The target is flavodoxin from Eubacteriales.

Target sequence: MKSLIVFYSLEGHTKSIADIIRKELNCDLLELEPEKEIPKTGIRKFFWGGKSVIFNEKPSLKNQIPNLNEYDAIFIGTPIWAGKYTPAVNTFISQNKIKGKNIGFFACHGGGGAKKCFQKLEGILKDNTIIGSIDFIDSEDETERKDKVKHWLSNIVLL

Starting binder sequence: SDLLDAIRGSEMEDISEEEEERRMAYFLLYVSRELGLPDLYNEIFREASQRPLTLDELEEFAERILRQAAAQGNNEWRIN

The predicted pose of the binder on its target:
């Protein structure tokens, strides 16, 4: 099963998970890069990040998106902001026709919102097979994250 | 949020500075309501109704909101 990891990461938490999945599956990886990034520190991060989620913004991406028809599975990774996926992920799923794929979700958060976030993603991607979802609290150490990813992937049908 | 999606036809490229500031004021009102902070909500609403708020003013309100969220132990609004 040919897989692609697509994710956005502001502070590296989601990237850490993406790197673990990539090592386990030896698959392709696309890190989404908005043309205009929000501030990465301080009150402006809360202000601009929160606003962008509430308004469901779809920033332009620097990336060239590969031909998605070549993949059987797509793993979509996002931080959870205000119970929602991030604007960069919103752009990706809104601007690409994703159907008939096996879809896995992974997300990082500071203390909640995963169920709500995954429900929203599942609703948008309903023309696909959702093979699993997994979330991580930002405080989990690397060993816990690796073990969780390994067990999660072993339980997913990789056909 | 569904209504907001309907009005975002070209928002990625064409959002003016004035529109960004207006969206920021709306965001602060939204969070104040979600956290149950009616005094702060009313203050922001009153100030924003009289004139456009500057970025510095919007940031000051955001700091007050985050302090209240921390006092409640609410981590929902963390951006990480």
């Amino acid at each position: 099963m040919k897989s692609l990891i697509v994710f956005y990461s502001l502070e590296g938490h989601t990237k850490s998970i993406a790197d673990i999945i990539r090592k386990e599956l030896n698959c392709d990886l696309l890190e989404l890069e908005p043309e205009k990034e929000i501030p990465k520190t301080g009150i402006r991060k809360f202000f601009w990040g929160g606003k962008s989620v509430i308004f469901n913004e779809k920033p332009s991406l620097k990336n060239q998106i590969p031909n998605l028809n070549e993949y059987d599975a797509i793993f979509i990774g996002t931080p959870i902001w205000a119970g929602k996926y991030t604007p960069a992920v919103n752009t990706f799923i809104s601007q690409n026709k994703i159907k008939g794929k096996n879809i896995g979700f992974f997300a990082c958060h500071g203390g909640g919102g995963a169920k709500k976030c995954f429900q929203k993603l599942e609703g948008i991607l309903k023309d696909n097979t959702i093979i699993g979802s997994i979330d991580f609290i930002d405080s989990e150490d690397e060993t816990e994250r690796k073990d969780k990813v390994k067990h999660w992937l072993s339980n997913i049908v990789l056909l | 949020s569904d209504l907001l999606d309907a009005i975002r036809g070209s928002e990625m490229e064409d959002i003016s500075e004035e529109e960004e500031e207006r969206r920021m004021a709306y965001f602060l009102l939204y969070v104040s309501r979600e956290l149950g902070l009616p005094d702060l909500y009313n203050e922001i609403f009153r100030e924003a109704s009289q004139r456009p708020l500057t970025l510095d003013e919007l940031e000051e309100f955001a700091e007050r909101i985050l302090r209240q969220a921390a006092a409640q132990g609410n981590n929902e609004w963390r951006i990480n």

All structures and outcomes here are computed predictions, and none has been confirmed by experiment.

The first step is R78T, at a binder loop residue that only grazes the target's I80, W81 and G110. The ranking is essentially unchanged, and the swap is not kept. Threonine still brushes I80 and W81, which suggests that arginine's length and charge contribute little here.

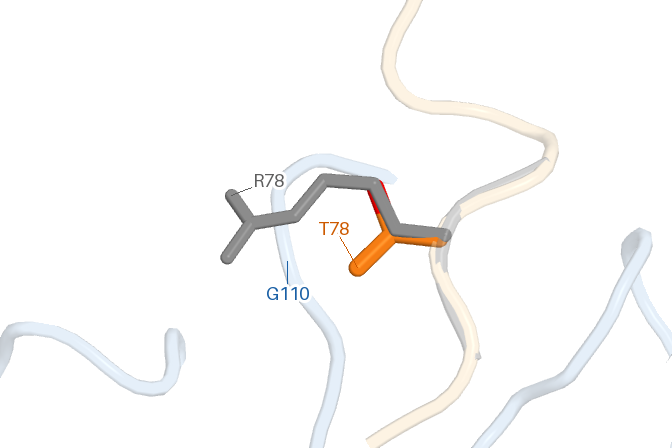
R78T near target G110, with the old side chain gray, the new one orange and target residues blue, as in all the close-ups. Only one of the repeated predictions is pictured each time, with dashes for its possible hydrogen bonds; the discussion ignores those that don't recur across predictions.

Next comes I79F. The binder's I79 lies against the target's K45, F46, G49 and W81, and has a backbone hydrogen bond to K45. The swap is predicted to be tolerated, without a gain, so isoleucine stays. Phenylalanine keeps the hydrogen bond and meets F46, G49, G50 and W81. Glycines have no side chain, which probably leaves room for either hydrophobic shape.

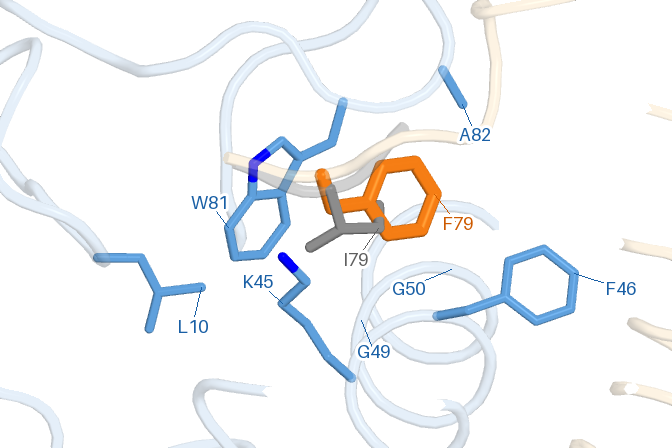
I79F among target K45, F46, G49, G50 and W81.

D5N/I79T pairs the same loop position with D5, a residue in the binder's first helix that has no lasting target contact. The pair ranks worse and is dropped. N5 is also out of contact, while T79 only skims target F46. The binder repositions, and its N80 loses a backbone hydrogen bond to target W81. A small polar side chain may fill the site at 79 poorly, though the two swaps are not separated.

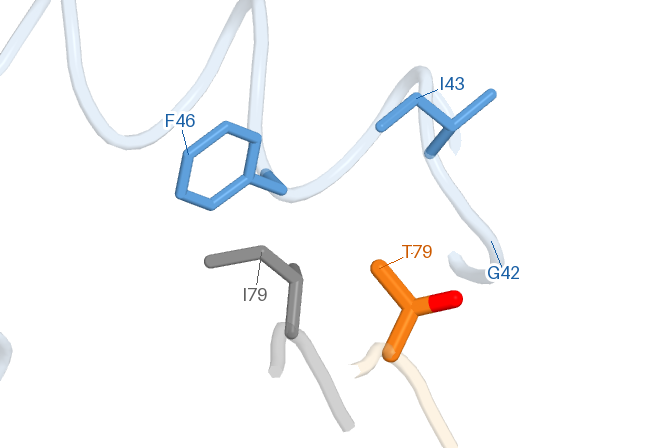
I79T near target G42, I43 and F46, with the old binder overlaid on the new pose.

L3H replaces a leucine in the first helix that does not engage the target. This step outperforms the starting binder in silico and becomes the working design. Histidine makes no steady contact either, so the contacts do not explain the gain.

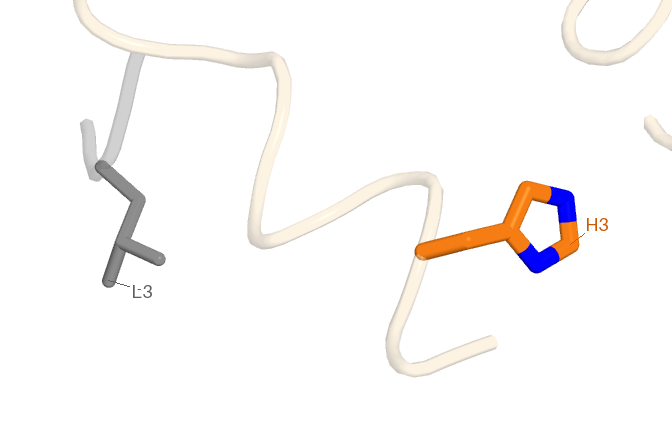
L3H, with no target residue close enough to draw.

M12P changes a binder loop residue that stays clear of the target. It ranks level with the working design and is set aside. Proline reaches the target's E57 and P59, but binder F27 loses target F47 and binder N80 loses its packing with target D138. These changes may cancel out.

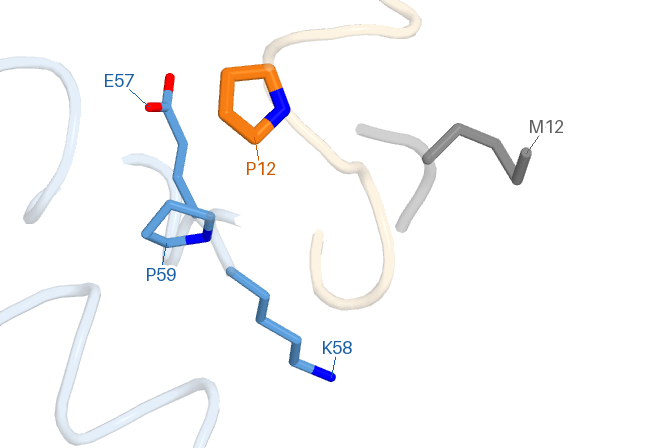
M12P beside target E57, K58 and P59.

With I7L, the step falls on another first-helix residue lacking a stable target contact. The prediction hardly moves, and I7 is retained. Leucine stays off the target too, as might be expected of an exchange between similar side chains away from the interface.

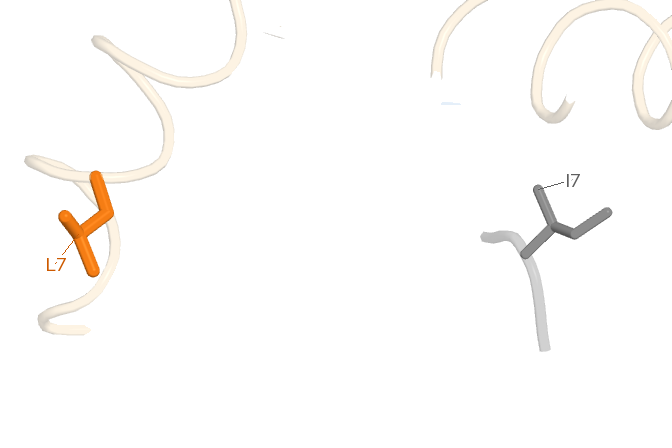
I7L, with no target residue within drawing range.

I79Q acts alone on the isoleucine nestled among the target's K45, F46, G49 and W81. It is predicted to destabilize the complex and is rejected. Glutamine holds on to W81 only, and the backbone hydrogen bond to K45 disappears. The likely reason is that a polar amide suits this largely nonpolar site badly, and that the side chain's fit helps hold the backbone in place.

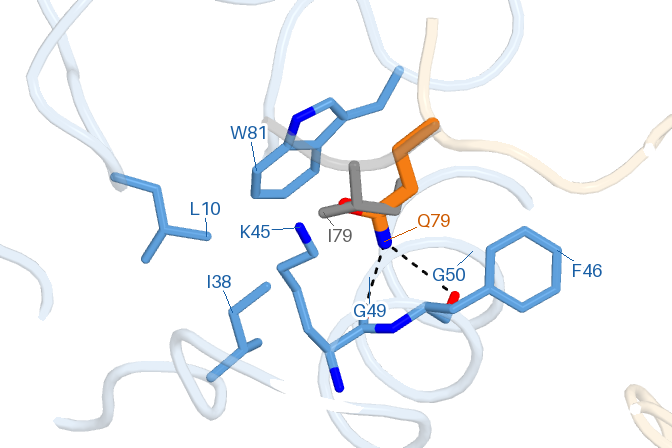
I79Q with target K45, F46, G49 and W81 around it.

I79F is tried again, now in the presence of H3, with isoleucine still touching target K45, F46, G49 and W81. The result is neutral and the working design stands. As before, the ring contacts F46, G49, G50 and W81, and the bond to K45 survives. Set beside glutamine, this suggests that hydrophobic character matters more than exact shape.

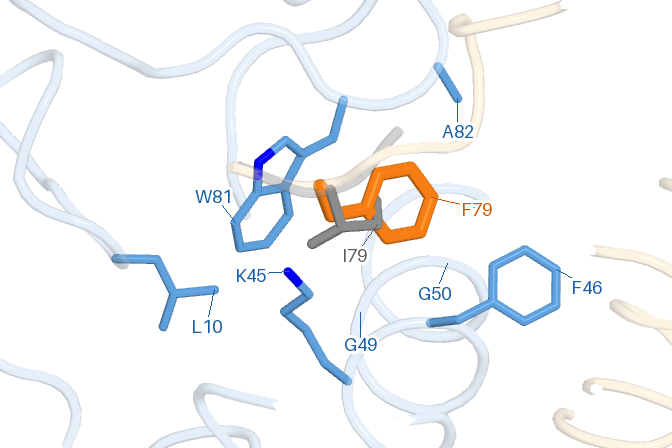
I79F next to target K45, F46, G49, G50 and W81.

L55I alters a residue in the binder's fourth helix that rests on target F47. The swap is predicted to be tolerated but brings no benefit, and is left out. Isoleucine gives up F47 and only grazes target R44, so the leucine's contact appears dispensable in this pose.

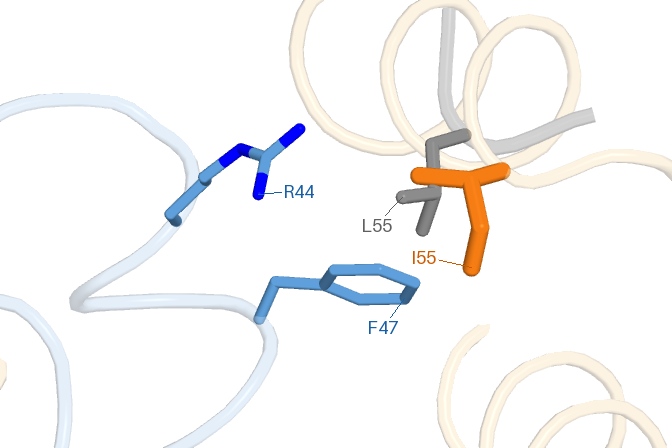
L55I near target R44 and F47.

A62F/W77Y changes two binder residues that share target F46: A62 also touches I43, and W77 also touches A82. The combination underperforms in silico and is discarded. F62 adds target F47 to its neighbors, but Y77 has no steady contact, the binder shifts, and its F27 and L66 both lose F46. Crowding at 62 or the smaller ring at 77 could be responsible.

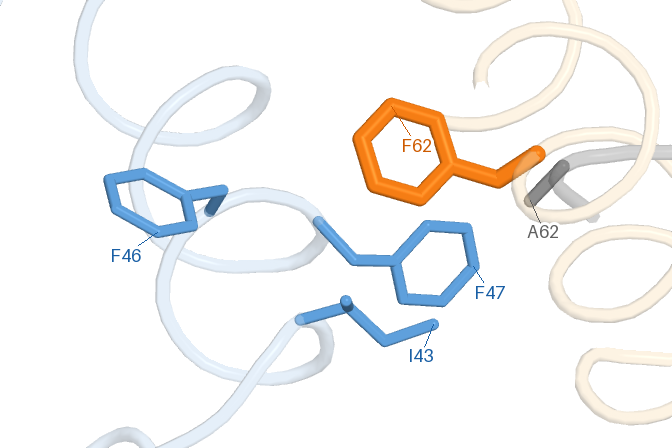
A62F against target I43, F46 and F47, with the old binder overlaid on the new pose.

L66I concerns a fourth-helix leucine lying against the target's I43 and F46. It ranks worse, so leucine remains. Isoleucine touches the same residues, although binder F27 loses target F47. The contacts give no clear explanation, but branching close to the backbone may suit this helix or its packing less well.

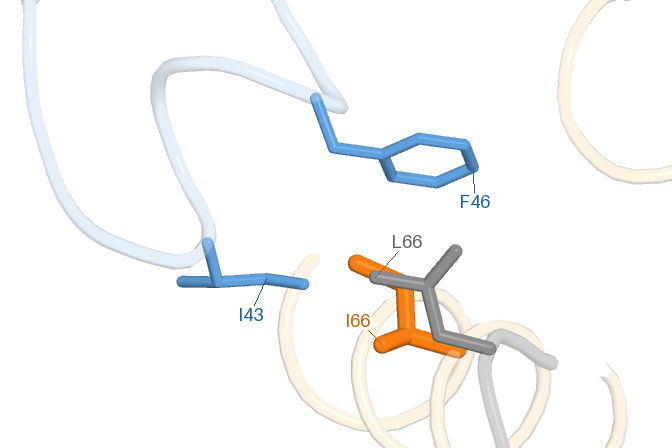
L66I beside target I43 and F46.

E76W/I79T replaces the binder's E76, which forms a salt bridge with target K116, along with I79 in its site by target F46 and W81. The pair is predicted to be damaging and is not adopted. Neither new residue keeps steady contact, and binder W77 leaves target A82. Another polar residue at 79 fits the earlier losses, but tryptophan's share cannot be told apart.

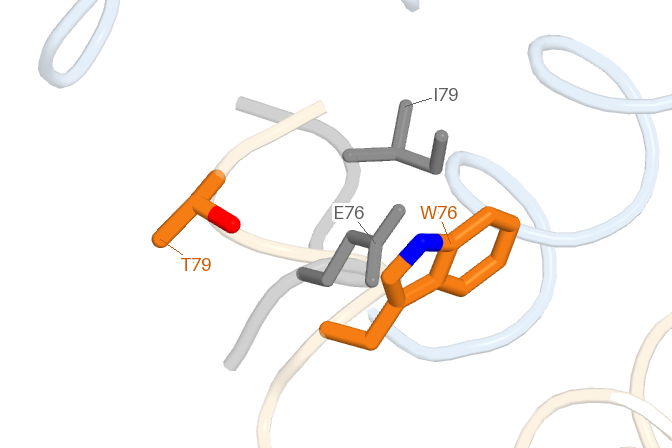
E76W/I79T, with no target residue near enough to draw.

E63F swaps a fourth-helix glutamate that touches target I43. The ranking stays about where it was, and glutamate is kept. Phenylalanine also touches only I43, so the added hydrophobic surface seems to find little more to cover.

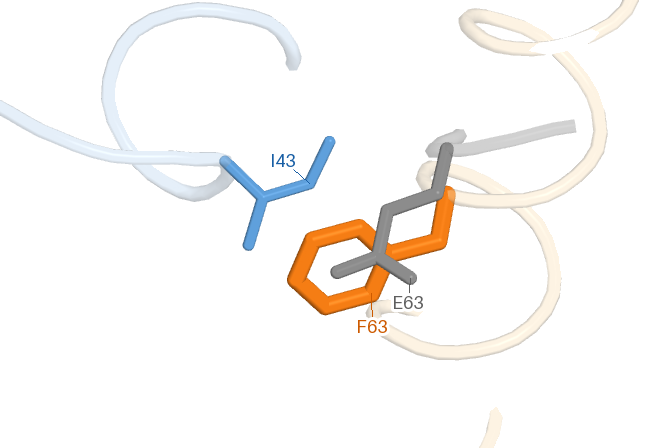
E63F next to target I43.

E76Y changes the salt-bridge partner of target K116 on its own. It is predicted to stabilize the complex greatly and becomes the working design. Tyrosine lies across the target's A82, G83, G112 and G113 and hydrogen bonds to the backbone of G83. Binder L28 and V31 also gain contact with target F46. Glycine-rich loops leave their backbone exposed, and a flat ring with a hydroxyl can both cover it and bond to it, which probably outweighs a surface salt bridge.

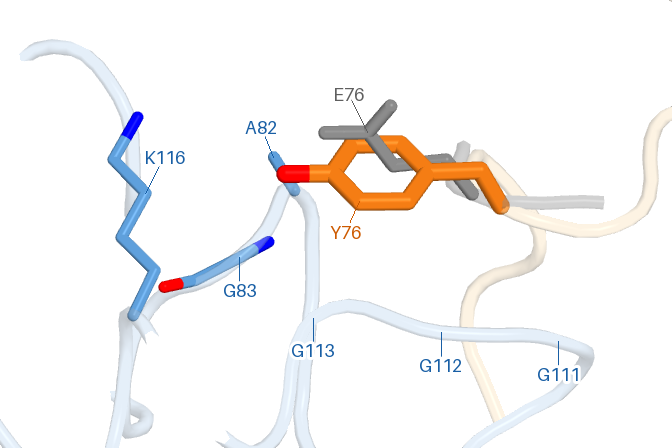
E76Y by target A82, G83, G112, G113 and K116.

N75H changes the neighboring binder residue, which sits against target G110. There is no real difference in ranking, and N75 stays. Histidine makes only glancing contact with G110 and G111, suggesting that little depends on close packing here.

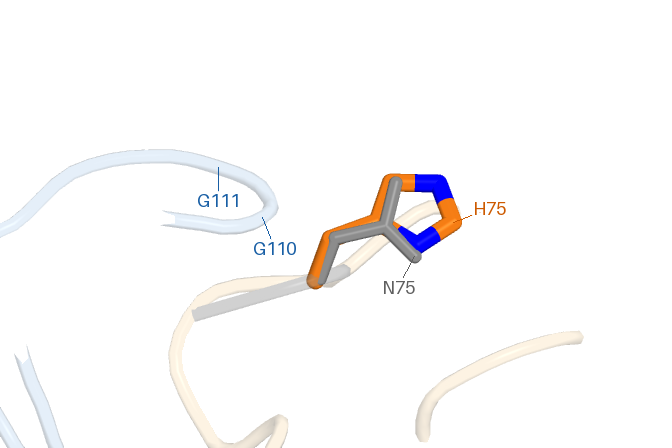
N75H near target G110 and G111.

In R78L/I79E, the binder's R78 starts out brushing target I80, W81 and G110, and I79 occupies its site by F46 and W81. This step ranks far worse and is dropped. Both new residues lose touch with the target, and the binder settles differently. Placing a charge in a nonpolar site is costly, so glutamate is the likelier cause, though leucine at 78 is not tested alone.

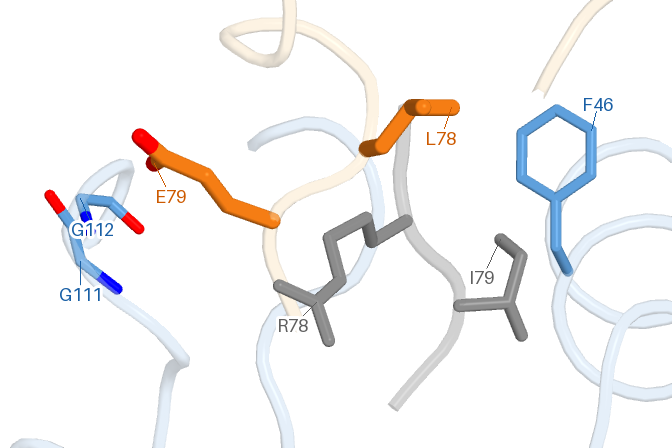
R78L/I79E near target F46, G111 and G112, with the old binder overlaid on the new pose.

Y76M/I79F replaces the tyrosine covering target A82, G83, G112 and G113, and the isoleucine beside target F46 and W81. The pair is predicted to be severely damaging, and the working design is unchanged. F79 makes its usual contacts, whereas M76 merely skims the tyrosine's patch and lacks the hydrogen bond to G83. Since I79F alone is neutral in earlier designs, the loss of the ring and hydroxyl at 76 is the probable cause.

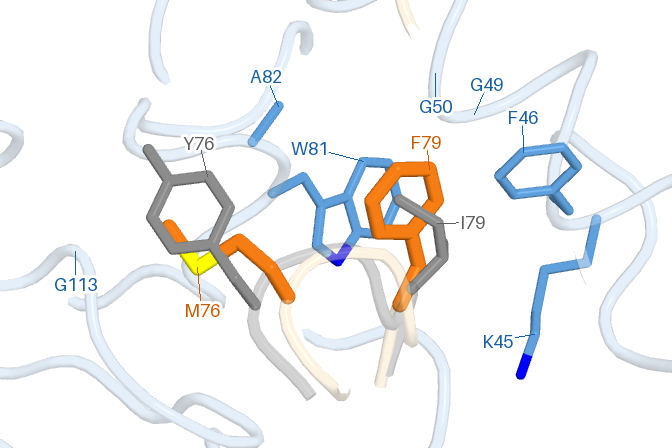
Y76M/I79F with target F46, G49, W81, A82 and G113.

E11S/R23Q involves the binder's E11, which has no regular target contact, and its R23, which lies on target K51 and F55 and forms a salt bridge with E57. The step is predicted to be advantageous and becomes the working design. S11 lightly touches target W48 and K51, and Q23 meets F47. The binder repositions, bringing its L4 onto target I54 and its I7 onto F47 and F55. Binder E20 loses its salt bridge with target K51 but also escapes the like charge of E57. The first helix's new hydrophobic contacts may explain the gain, which cannot be assigned to either swap alone.

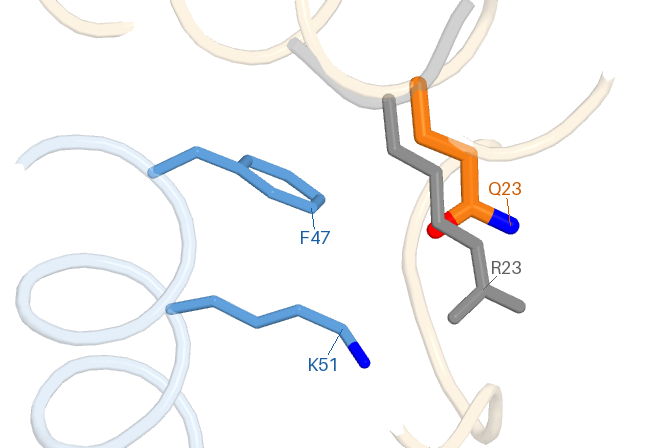
R23Q near target F47 and K51, with the old binder overlaid on the new pose.

L4I changes the binder leucine now resting on target I54 and F55. It performs about equally in silico and is not carried forward. Isoleucine touches the same residues, so either aliphatic shape appears to serve.

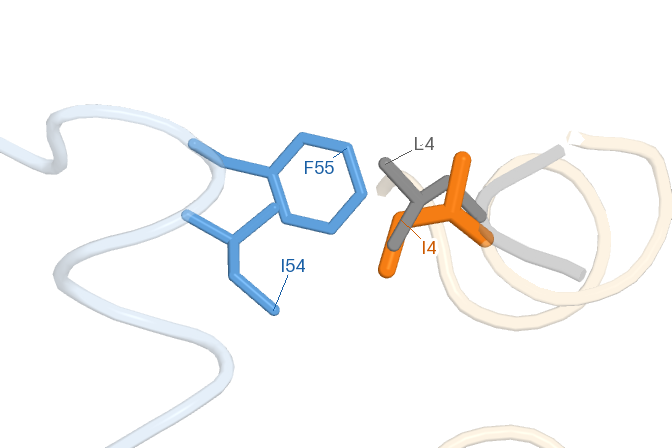
L4I against target I54 and F55.

The best design overall carries L3H/E11S/R23Q/E76Y. It ranks far better than the start, and its interface is predicted with confidence.

Final binder sequence: SDHLDAIRGSSMEDISEEEEERQMAYFLLYVSRELGLPDLYNEIFREASQRPLTLDELEEFAERILRQAAAQGNNYWRIN

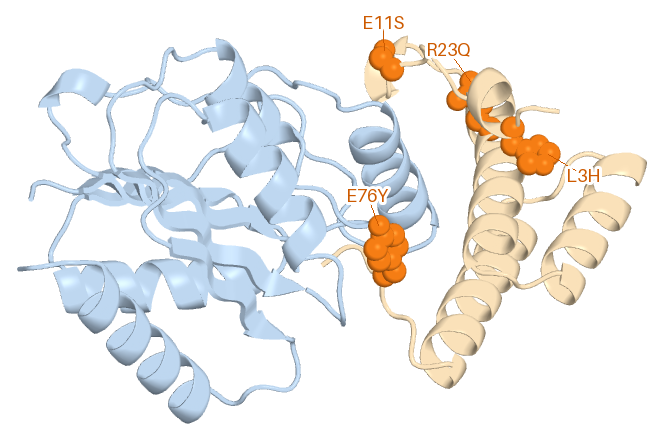
The final complex, with the target pale blue, the binder pale orange and the side chains that differ from the start as orange spheres.

The predictions favor a binder that covers the target's helical hydrophobic patch of I43, F46, F47, I54 and F55. Binder M24, F27, L28, Y30, V31, A62 and L66 supply much of that cover, joined in the final pose by L4 and I7. At the edge, binder E20 pairs with target R44 and hydrogen bonds to W48.

The clearest preferences lie in the binder's terminal loop. Position 76 favors tyrosine, whose ring and hydroxyl suit the backbone around target A82 and G83. Position 79 favors a substantial hydrophobic side chain, isoleucine or phenylalanine, between target F46, G49 and W81. Binder W77 adds packing against target F46, I54 and A82, while N80 hydrogen bonds to W81 and D138.

The predictions argue against polar or charged residues at binder position 79, isoleucine at 66, and the A62F/W77Y combination. Preserving every salt bridge seems unnecessary, since two of the improving steps give one up and gain close packing.